The target was a TonB-dependent receptor from Lutibacter, possibly just one domain of it.

Target sequence: MKLKLLFFLTIITLSANSQNFKVGSFFTETIKNGIVQGIVLDGELEKTPLVFAKITVKELAKSINTNTEGAYKLKLKPGTYTLLFDFIGYDTKKVVNVVVKNNTKTNLNQTLKASTINGNFSITSLN

Starting binder sequence: SYDDFSIETLVKKLKEKVEEAEKNGKYDNEVMREINKALIKIVRKYKKSKDKDKDKELVIDLLKEIKRKMPDAPEEFLEFIELLIEFLQ

Modelled complex:
């Protein structure tokens, strides 16, 4: 009786694993990417979309650019990320603790502010 | 200041700004930002253009002139110029 019960439980386990291959999300969660998406805007009065602004995923050393509507879309494995938003002449926007969960969408719009610091230029050299 | 101008007028004005930057031999963030904002407005007008073939030629010519006259511009700016050329082609 006990040996037959143990053998029966072993068979059920193997069958469940086979069914999990077909219906994997029912017994074991299937890991899927999450999506982080949004629009990058100019912080000036017009709120113009920033074309080809750069978004860097710091942990992956991976970058993408916004499109001509200022839109971006990142597909990321579940985890916590730091996003850097860059456009030439604007301050970098660092967004920490971006949590991506399995099979979720996160909308993350950013507005970049014009840089007030001219790091590589001397203002006194203007004539 | 760029909202009401044609693509041809914007291209002309931007060539003048690029020429001024070349003469000064220096690129501050304000100049780079104004050039980028003008280029974004040109792209927006190009997308609505009634004569895309003509306007594409004007904009690509401008972009190539920017690369030629500003070879020491920040890498991020030159990458932006390349992305614009790729978009238009």
């Amino acid at each position: 009786m006990k040996l037959k019960l143990l053998f029966f439980l072993t068979i059920i386990t193997l069958s469940a694993n086979s069914q999990n291959f077909k219906v994997g999300s029912f017994f074991t969660e299937t890991i899927k990417n999450g999506i982080v998406q949004g629009i990058v805007l100019d912080g000036e009065l017009e709120k113009t979309p920033l074309v080809f602004a750069k978004i860097t995923v710091k942990e992956l050393a991976k970058s993408i650019n916004t499109n001509t509507e200022g839109a971006y879309k990142l597909k990321l494995k579940p985890g916590t990320y730091t996003l850097l938003f860059d456009f030439i002449g604007y301050d970098t926007k660092k967004v920490v603790n971006v949590v991506v969960k399995n099979n979720t969408k996160t909308n993350l719009n950013q507005t970049l502010k014009a840089s007030t610091i001219n790091g590589n230029f001397s203002i006194t050299s203007l004539n | 200041s760029y909202d009401d101008f044609s693509i041809e007028t914007l291209v002309k004005k931007l060539k003048e700004k690029v020429e001024e930057a070349e003469k000064n031999g220096k690129y501050d963030n304000e100049v780079m930002r104004e050039i980028n904002k003008a280029l974004i407005k040109i792209v927006r007008k190009y997308k609505k253009s009634k004569d895309k073939d003509k306007d594409k030629e004007l904009v690509i010519d401008l972009l190539k002139e920017i690369k030629r006259k500003m070879p020491d511009a920040p890498e991020e700016f030159l990458e932006f110029i390349e992305l614009l050329i790729e978009f238009l082609q």

All structures and binding outcomes described here were predicted from models of the target–binder complex, and none was measured.

The first round introduced p.Phe77Leu into helix 4 of the binder and was predicted to be damaging. Phe77 had packed against the target's Ile88, which leucine only grazed. The smaller side chain probably covered this hydrophobic strand residue less well, and phenylalanine stayed.

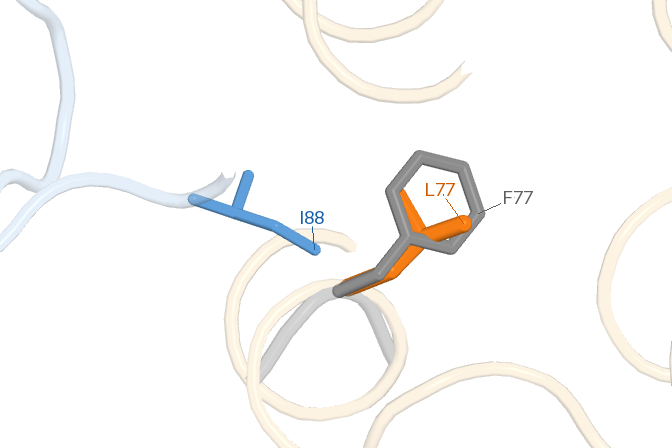
The p.Phe77Leu mutation beside target Ile88, with the old side chain in gray, the new one in orange and target residues in blue. Only one of the repeated predictions is pictured each time, with dashes for its possible hydrogen bonds; a bond that most other predictions lack is treated as absent in the text.

Next came p.Lys26Arg, in a binder loop, which was predicted to be tolerated. Lysine had rested against target Ser125, while arginine found no lasting partner. That contact seemed to matter little, and the parent sequence was unchanged.

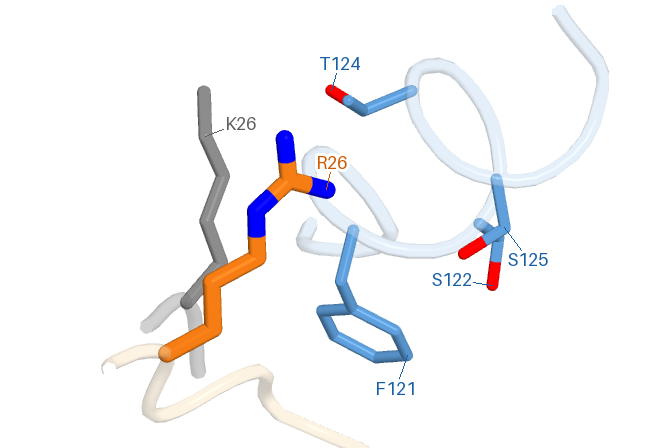
The p.Lys26Arg mutation with target Phe121, Ser122, Thr124 and Ser125.

In helix 4, p.Phe80Trp was predicted to be advantageous. Tryptophan kept the packing against target Phe52 and Phe87 and added a hydrogen bond to the backbone of target Val51. Its indole probably suited the site by pairing a broad aromatic face with an NH donor, which phenylalanine lacks. Elsewhere, binder Arg44 gained packing against target Pro49 and a salt bridge with Glu69, while binder Val43 left target Thr68. This variant became the parent sequence.

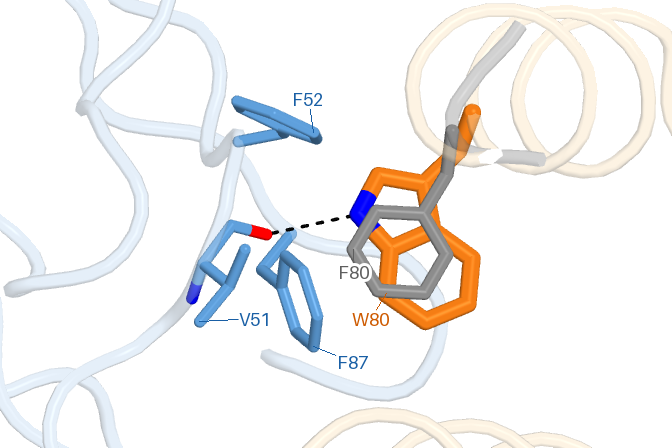
The p.Phe80Trp mutation with target Val51, Phe52 and Phe87.

The combination p.Asp28Ser/p.Asn36Ala/p.Asp72Glu/p.Trp80Gln was predicted to be damaging. Gln80 still lay against target Phe87 but lost Phe52 and the hydrogen bond to Val51. In helix 2, Ala36 could not make the hydrogen bond that asparagine had formed with the backbone of target Ile88. Binder loop positions 28 and 72 were marginal before and after. The losses at 36 and 80 likely outweighed a new salt bridge from binder Glu79 to target Lys54, and the set was dropped.

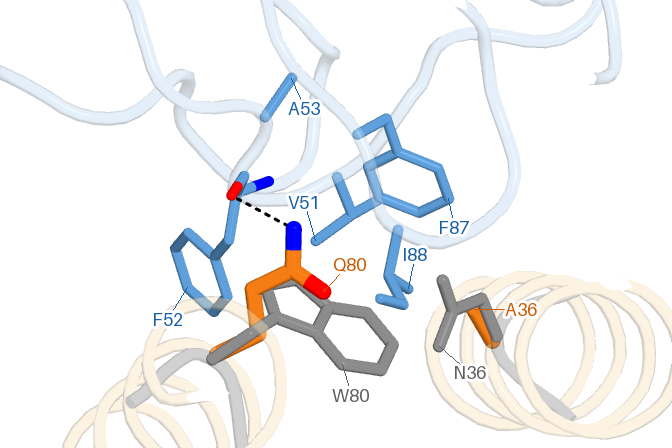
The p.Trp80Gln and p.Asn36Ala mutations with target Val51, Phe52, Phe87 and Ile88.

For p.Lys67Ala, in helix 3, the prediction was that it would be tolerated. Neither residue made sustained contact with the target, and the parent sequence kept its lysine.

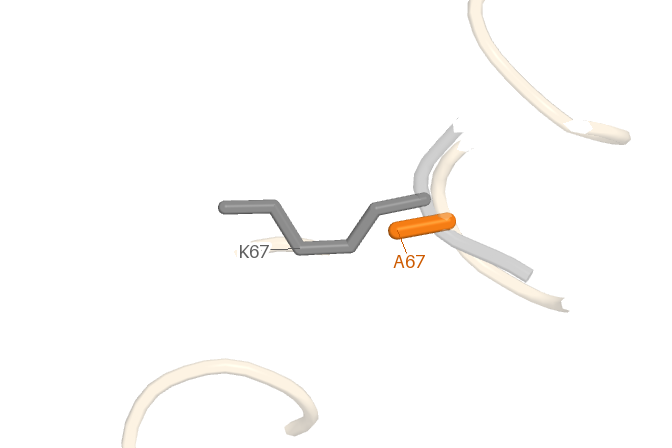
The p.Lys67Ala mutation, with no target residue near enough to draw.

A round of p.Asp28Phe/p.Met32Tyr/p.Leu83Tyr/p.Leu84Ala was predicted to be severely damaging. Phe28 found no partner, and Tyr32 in helix 2 traded methionine's contact with target Phe121 for Ile88 and Gly89. In helix 4, Tyr83 and Ala84 both still met target Phe52, with the tyrosine also reaching Asn65. However, the binder shifted, and its Asn36, Ile40 and Lys47 lost their hydrogen bond to target Ile88 and packing against Leu50 and Thr68, respectively. Redistributing side-chain bulk may have spoiled the fit, though no single mutation could be blamed. None was kept.

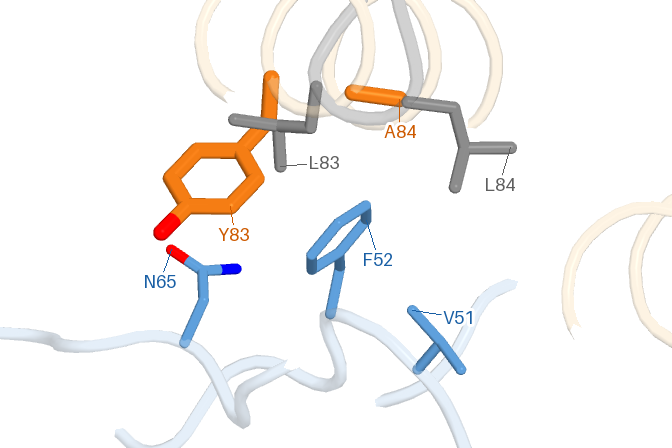
The p.Leu83Tyr and p.Leu84Ala mutations with target Val51, Phe52 and Asn65.

The set p.Lys26Arg/p.Arg68Gln/p.Pro74Glu/p.Leu83Lys was predicted to be damaging and was discarded. Binder Arg26 and Gln68 made no stable target contacts. Loop residue Pro74 had packed against target Ile88 and Phe121, whereas glutamate only brushed Ile88. Lys83 kept target Phe52 and reached Asn65. Placing charges beside hydrophobic target residues was a plausible cost at both 74 and 83.

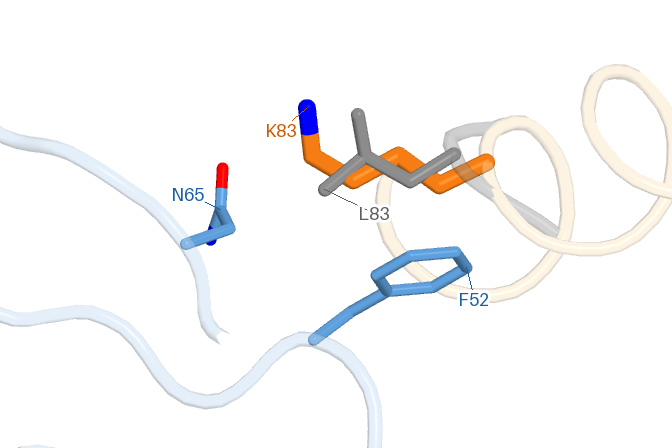
The p.Leu83Lys mutation with target Phe52 and Asn65.

With p.Pro71Trp/p.Asp72Gln/p.Leu83Asn/p.Leu84Tyr, the predicted effect was severely damaging. The complex could not be modelled reliably, so no new contacts could be read. Binder loop residues 71 and 72 had contributed little directly, while both leucines had packed against target Phe52. Replacing them with a small polar residue and a bulky ring may have disrupted that patch. The parent sequence stood.

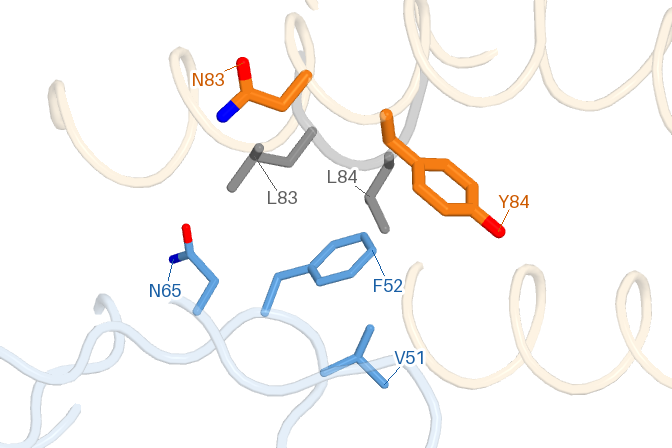
The p.Leu83Asn and p.Leu84Tyr mutations, laid onto the earlier design's pose, with target Val51, Phe52 and Asn65.

The following round made p.Phe87Trp in the binder's helix 4, and it was predicted to be advantageous. Both rings packed against target Phe52 and Thr68, so the contacts alone did not explain the gain, although the larger indole may have buried more surface. Binder Arg44 lost target Pro49 and Glu69, suggesting that those contacts were dispensable. Trp87 joined the parent sequence.

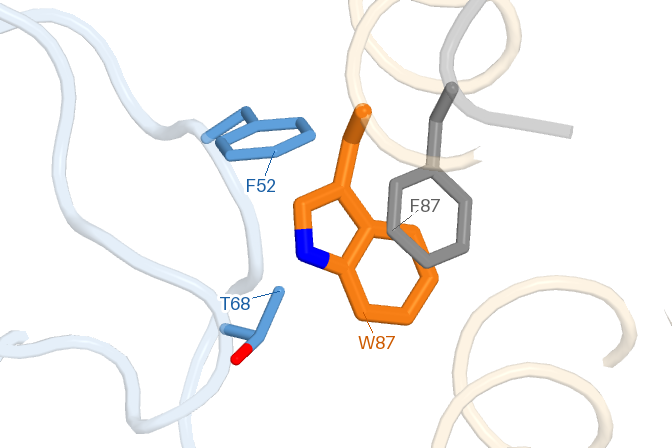
The binder's p.Phe87Trp mutation with target Phe52 and Thr68.

In helix 2, p.Met32Leu was predicted to be tolerated. Both hydrophobic side chains merely skimmed target Ile88, and methionine was retained.

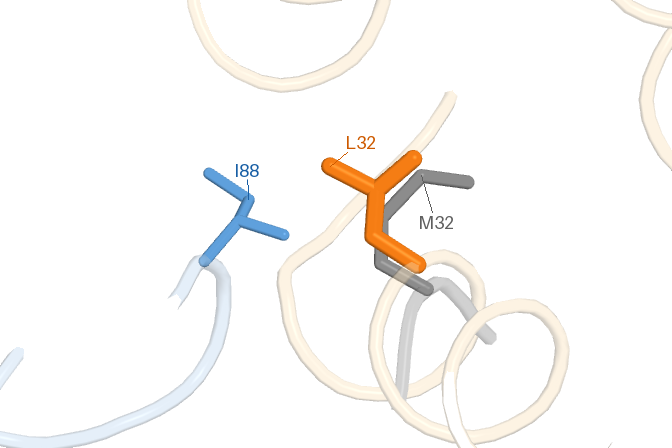
The p.Met32Leu mutation with target Ile88.

The helix 4 mutation p.Glu76Asn was also predicted to be tolerated. The binder moved, but either residue only brushed target Ile88, so the charge here seemed unimportant. The change was not adopted.

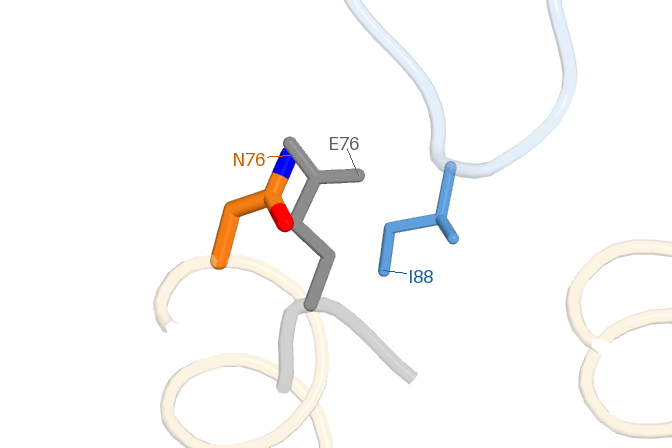
The p.Glu76Asn mutation with target Ile88.

One position along, p.Phe77Met was predicted to be damaging. Methionine did pack against target Ile88, but the binder shifted and its Ile40 lost target Leu50. Together with the leucine result, this suggested that hydrophobicity alone was not enough, and that the rigid phenyl ring helped seat the binder. Phe77 remained.

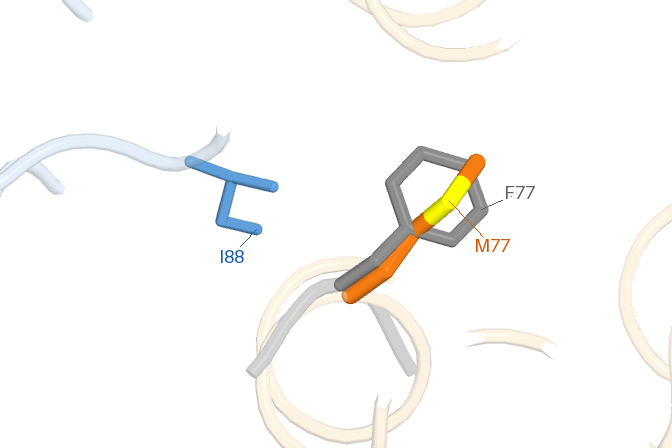
The p.Phe77Met mutation with target Ile88.

Taken together, p.Glu19Ala/p.Glu30Ala/p.Met32Leu/p.Lys37Arg were predicted to be advantageous. In helix 2, Lys37 had only approached target Asp42, Glu44 and Tyr90. Arginine formed salt bridges with both acids and a hydrogen bond with the tyrosine, as its broad guanidinium group is well shaped to do. Leu32 now packed against target Ile88, while binder positions 19 and 30, in helices 1 and 2, stayed clear of the target. Since p.Met32Leu alone had been neutral, Arg37 was the likeliest contributor, but it was not tested separately. All four mutations entered the parent sequence.

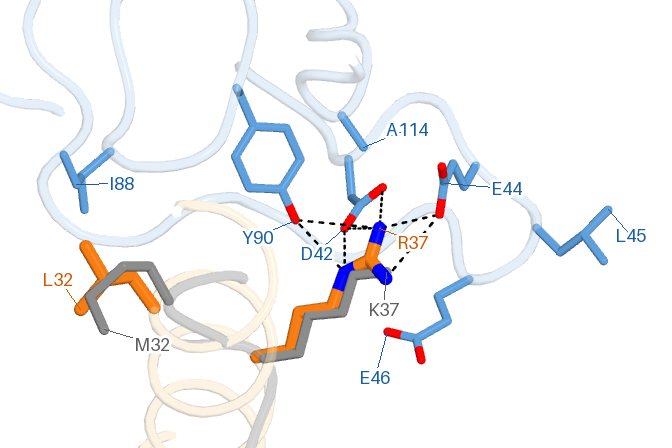
The p.Lys37Arg and p.Met32Leu mutations with target Asp42, Glu44, Ile88 and Tyr90.

Adding a methyl group in helix 3 with p.Val59Ile was predicted to be tolerated. Neither side chain engaged the target, and valine stayed.

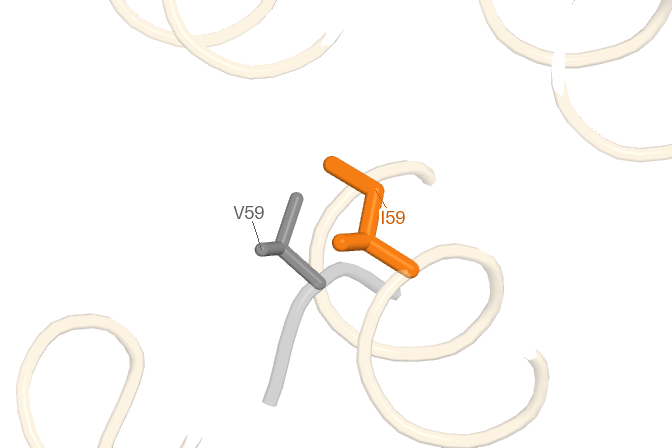
The p.Val59Ile mutation, with no target residue near enough to draw.

The prediction for p.Asp28Asn/p.Leu32Arg/p.Arg37Leu/p.Trp87Glu was that it would be strongly damaging. Leu37 gave up the salt bridges to target Asp42 and Glu44 and the hydrogen bond to Tyr90. Binder position 28 remained out of contact. Arg32 still met target Ile88, and Glu87 still met target Phe52 and Thr68, but each put a charge against a largely nonpolar surface. The binder shifted, its Asn29 and Arg33 losing their hold on target Gly89 and its Val43 leaving Thr68. Lost polar bonds and mismatched charges probably both contributed, and the set was rejected.

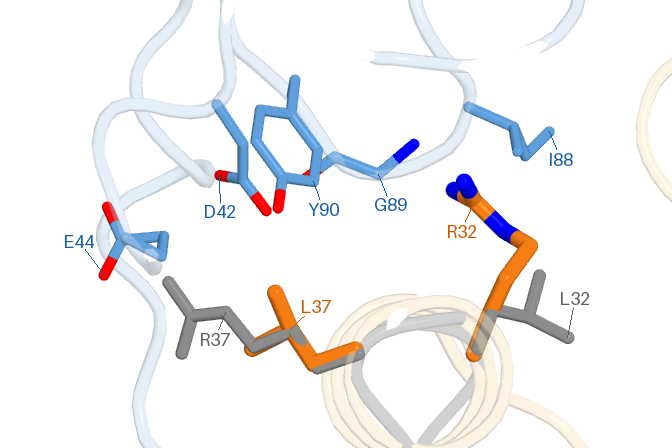
The p.Arg37Leu and p.Leu32Arg mutations, with the old binder laid onto the new pose, beside target Asp42, Glu44, Ile88 and Tyr90.

Another round combined p.Leu32Met/p.Arg33Gln/p.Arg37Asn/p.Phe77His and was predicted to be severely damaging. In helix 2, Arg33 had hydrogen-bonded to the backbone of target Gly89 and Ser115 and packed against Tyr90 and Ala114, whereas glutamine held only Gly89. Asn37 lost the salt bridges and just grazed target Tyr90. Met32 and His77 both kept target Ile88, but the binder moved and its Ile40 came off target Leu50 and Val51. The shorter, neutral amides probably could not replace the arginines' reach and charge, though their share of the loss was not isolated. The parent sequence was kept.

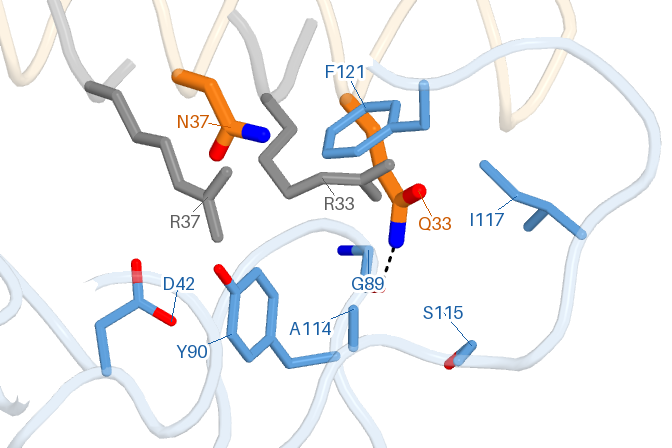
The p.Arg33Gln and p.Arg37Asn mutations with target Asp42, Gly89, Tyr90, Ala114 and Ser115.

On its own, p.Arg44Leu in helix 2 was predicted to be tolerated. Arginine had by now only skimmed target Thr48. Leucine packed against target Pro49, and binder Arg33 gained packing against target Gly89, yet the extra contact brought no evident benefit and the mutation was not carried forward.

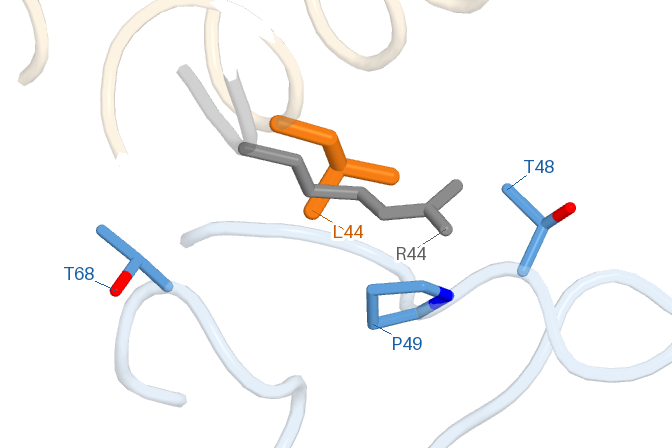
The p.Arg44Leu mutation with target Thr48, Pro49 and Thr68.

The mutations p.Asn36Lys/p.Phe77Tyr/p.Trp80Tyr/p.Leu84Gly were predicted to be severely damaging, and no dependable arrangement of the complex emerged. All four original residues had touched the target's hydrophobic patch of Phe52, Phe87 and Ile88, and Asn36 and Trp80 had also hydrogen-bonded to its backbone. Glycine could additionally have weakened helix 4. The causes could not be separated, and the set was discarded.

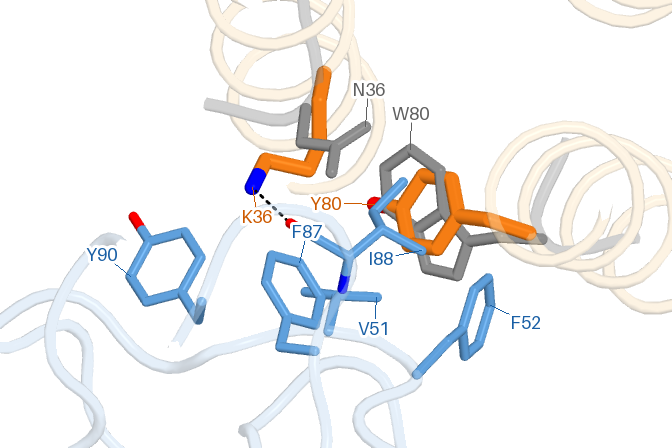
The p.Trp80Tyr and p.Asn36Lys mutations with target Val51, Phe52, Phe87 and Ile88.

The best design overall carried p.Glu19Ala/p.Glu30Ala/p.Met32Leu/p.Lys37Arg/p.Phe80Trp/p.Phe87Trp. It was predicted to bind far better than the starting binder, with a confidently modelled interface.

Final binder sequence: SYDDFSIETLVKKLKEKVAEAEKNGKYDNAVLREINRALIKIVRKYKKSKDKDKDKELVIDLLKEIKRKMPDAPEEFLEWIELLIEWLQ

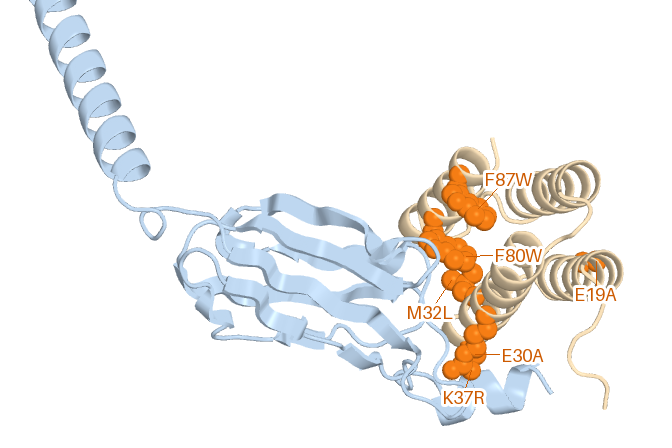
The whole final complex, with the target in pale blue, the binder in pale orange and side chains that differ from the start as orange spheres.

The predictions favored a binder that covered the target's hydrophobic strand residues with helices 2 and 4. In helix 4, the clearest preferences were for aromatic side chains: Phe77 against target Ile88, Trp80 against target Phe52 and Phe87 with a hydrogen bond to the Val51 backbone, and Trp87 against target Phe52 and Thr68. Binder Leu83 and Leu84 completed the packing around Phe52. In helix 2, Ile40 covered target Leu50, Val51 and Phe87, and position 32 accepted leucine or methionine beside Ile88.

Around that patch, the models favored polar side chains with specific partners, although this evidence came from combined mutations. Binder Arg37 engaged target Asp42, Glu44 and Tyr90, Arg33 reached the backbone of target Gly89 and Ser115, and Asn36 bonded to that of Ile88. Binder Asn29 against target Gly89, Val43 against Thr68, and Lys47 against Thr68 and Glu69 completed the interface but were never varied.

The changes tried singly at binder positions 26, 44, 59, 67 and 76 made little predicted difference. The predictions argued against leucine or methionine at 77, and against combinations that shortened the arginines at 33 and 37, replaced Trp80 or the leucines at 83 and 84, or put charges on the hydrophobic patch.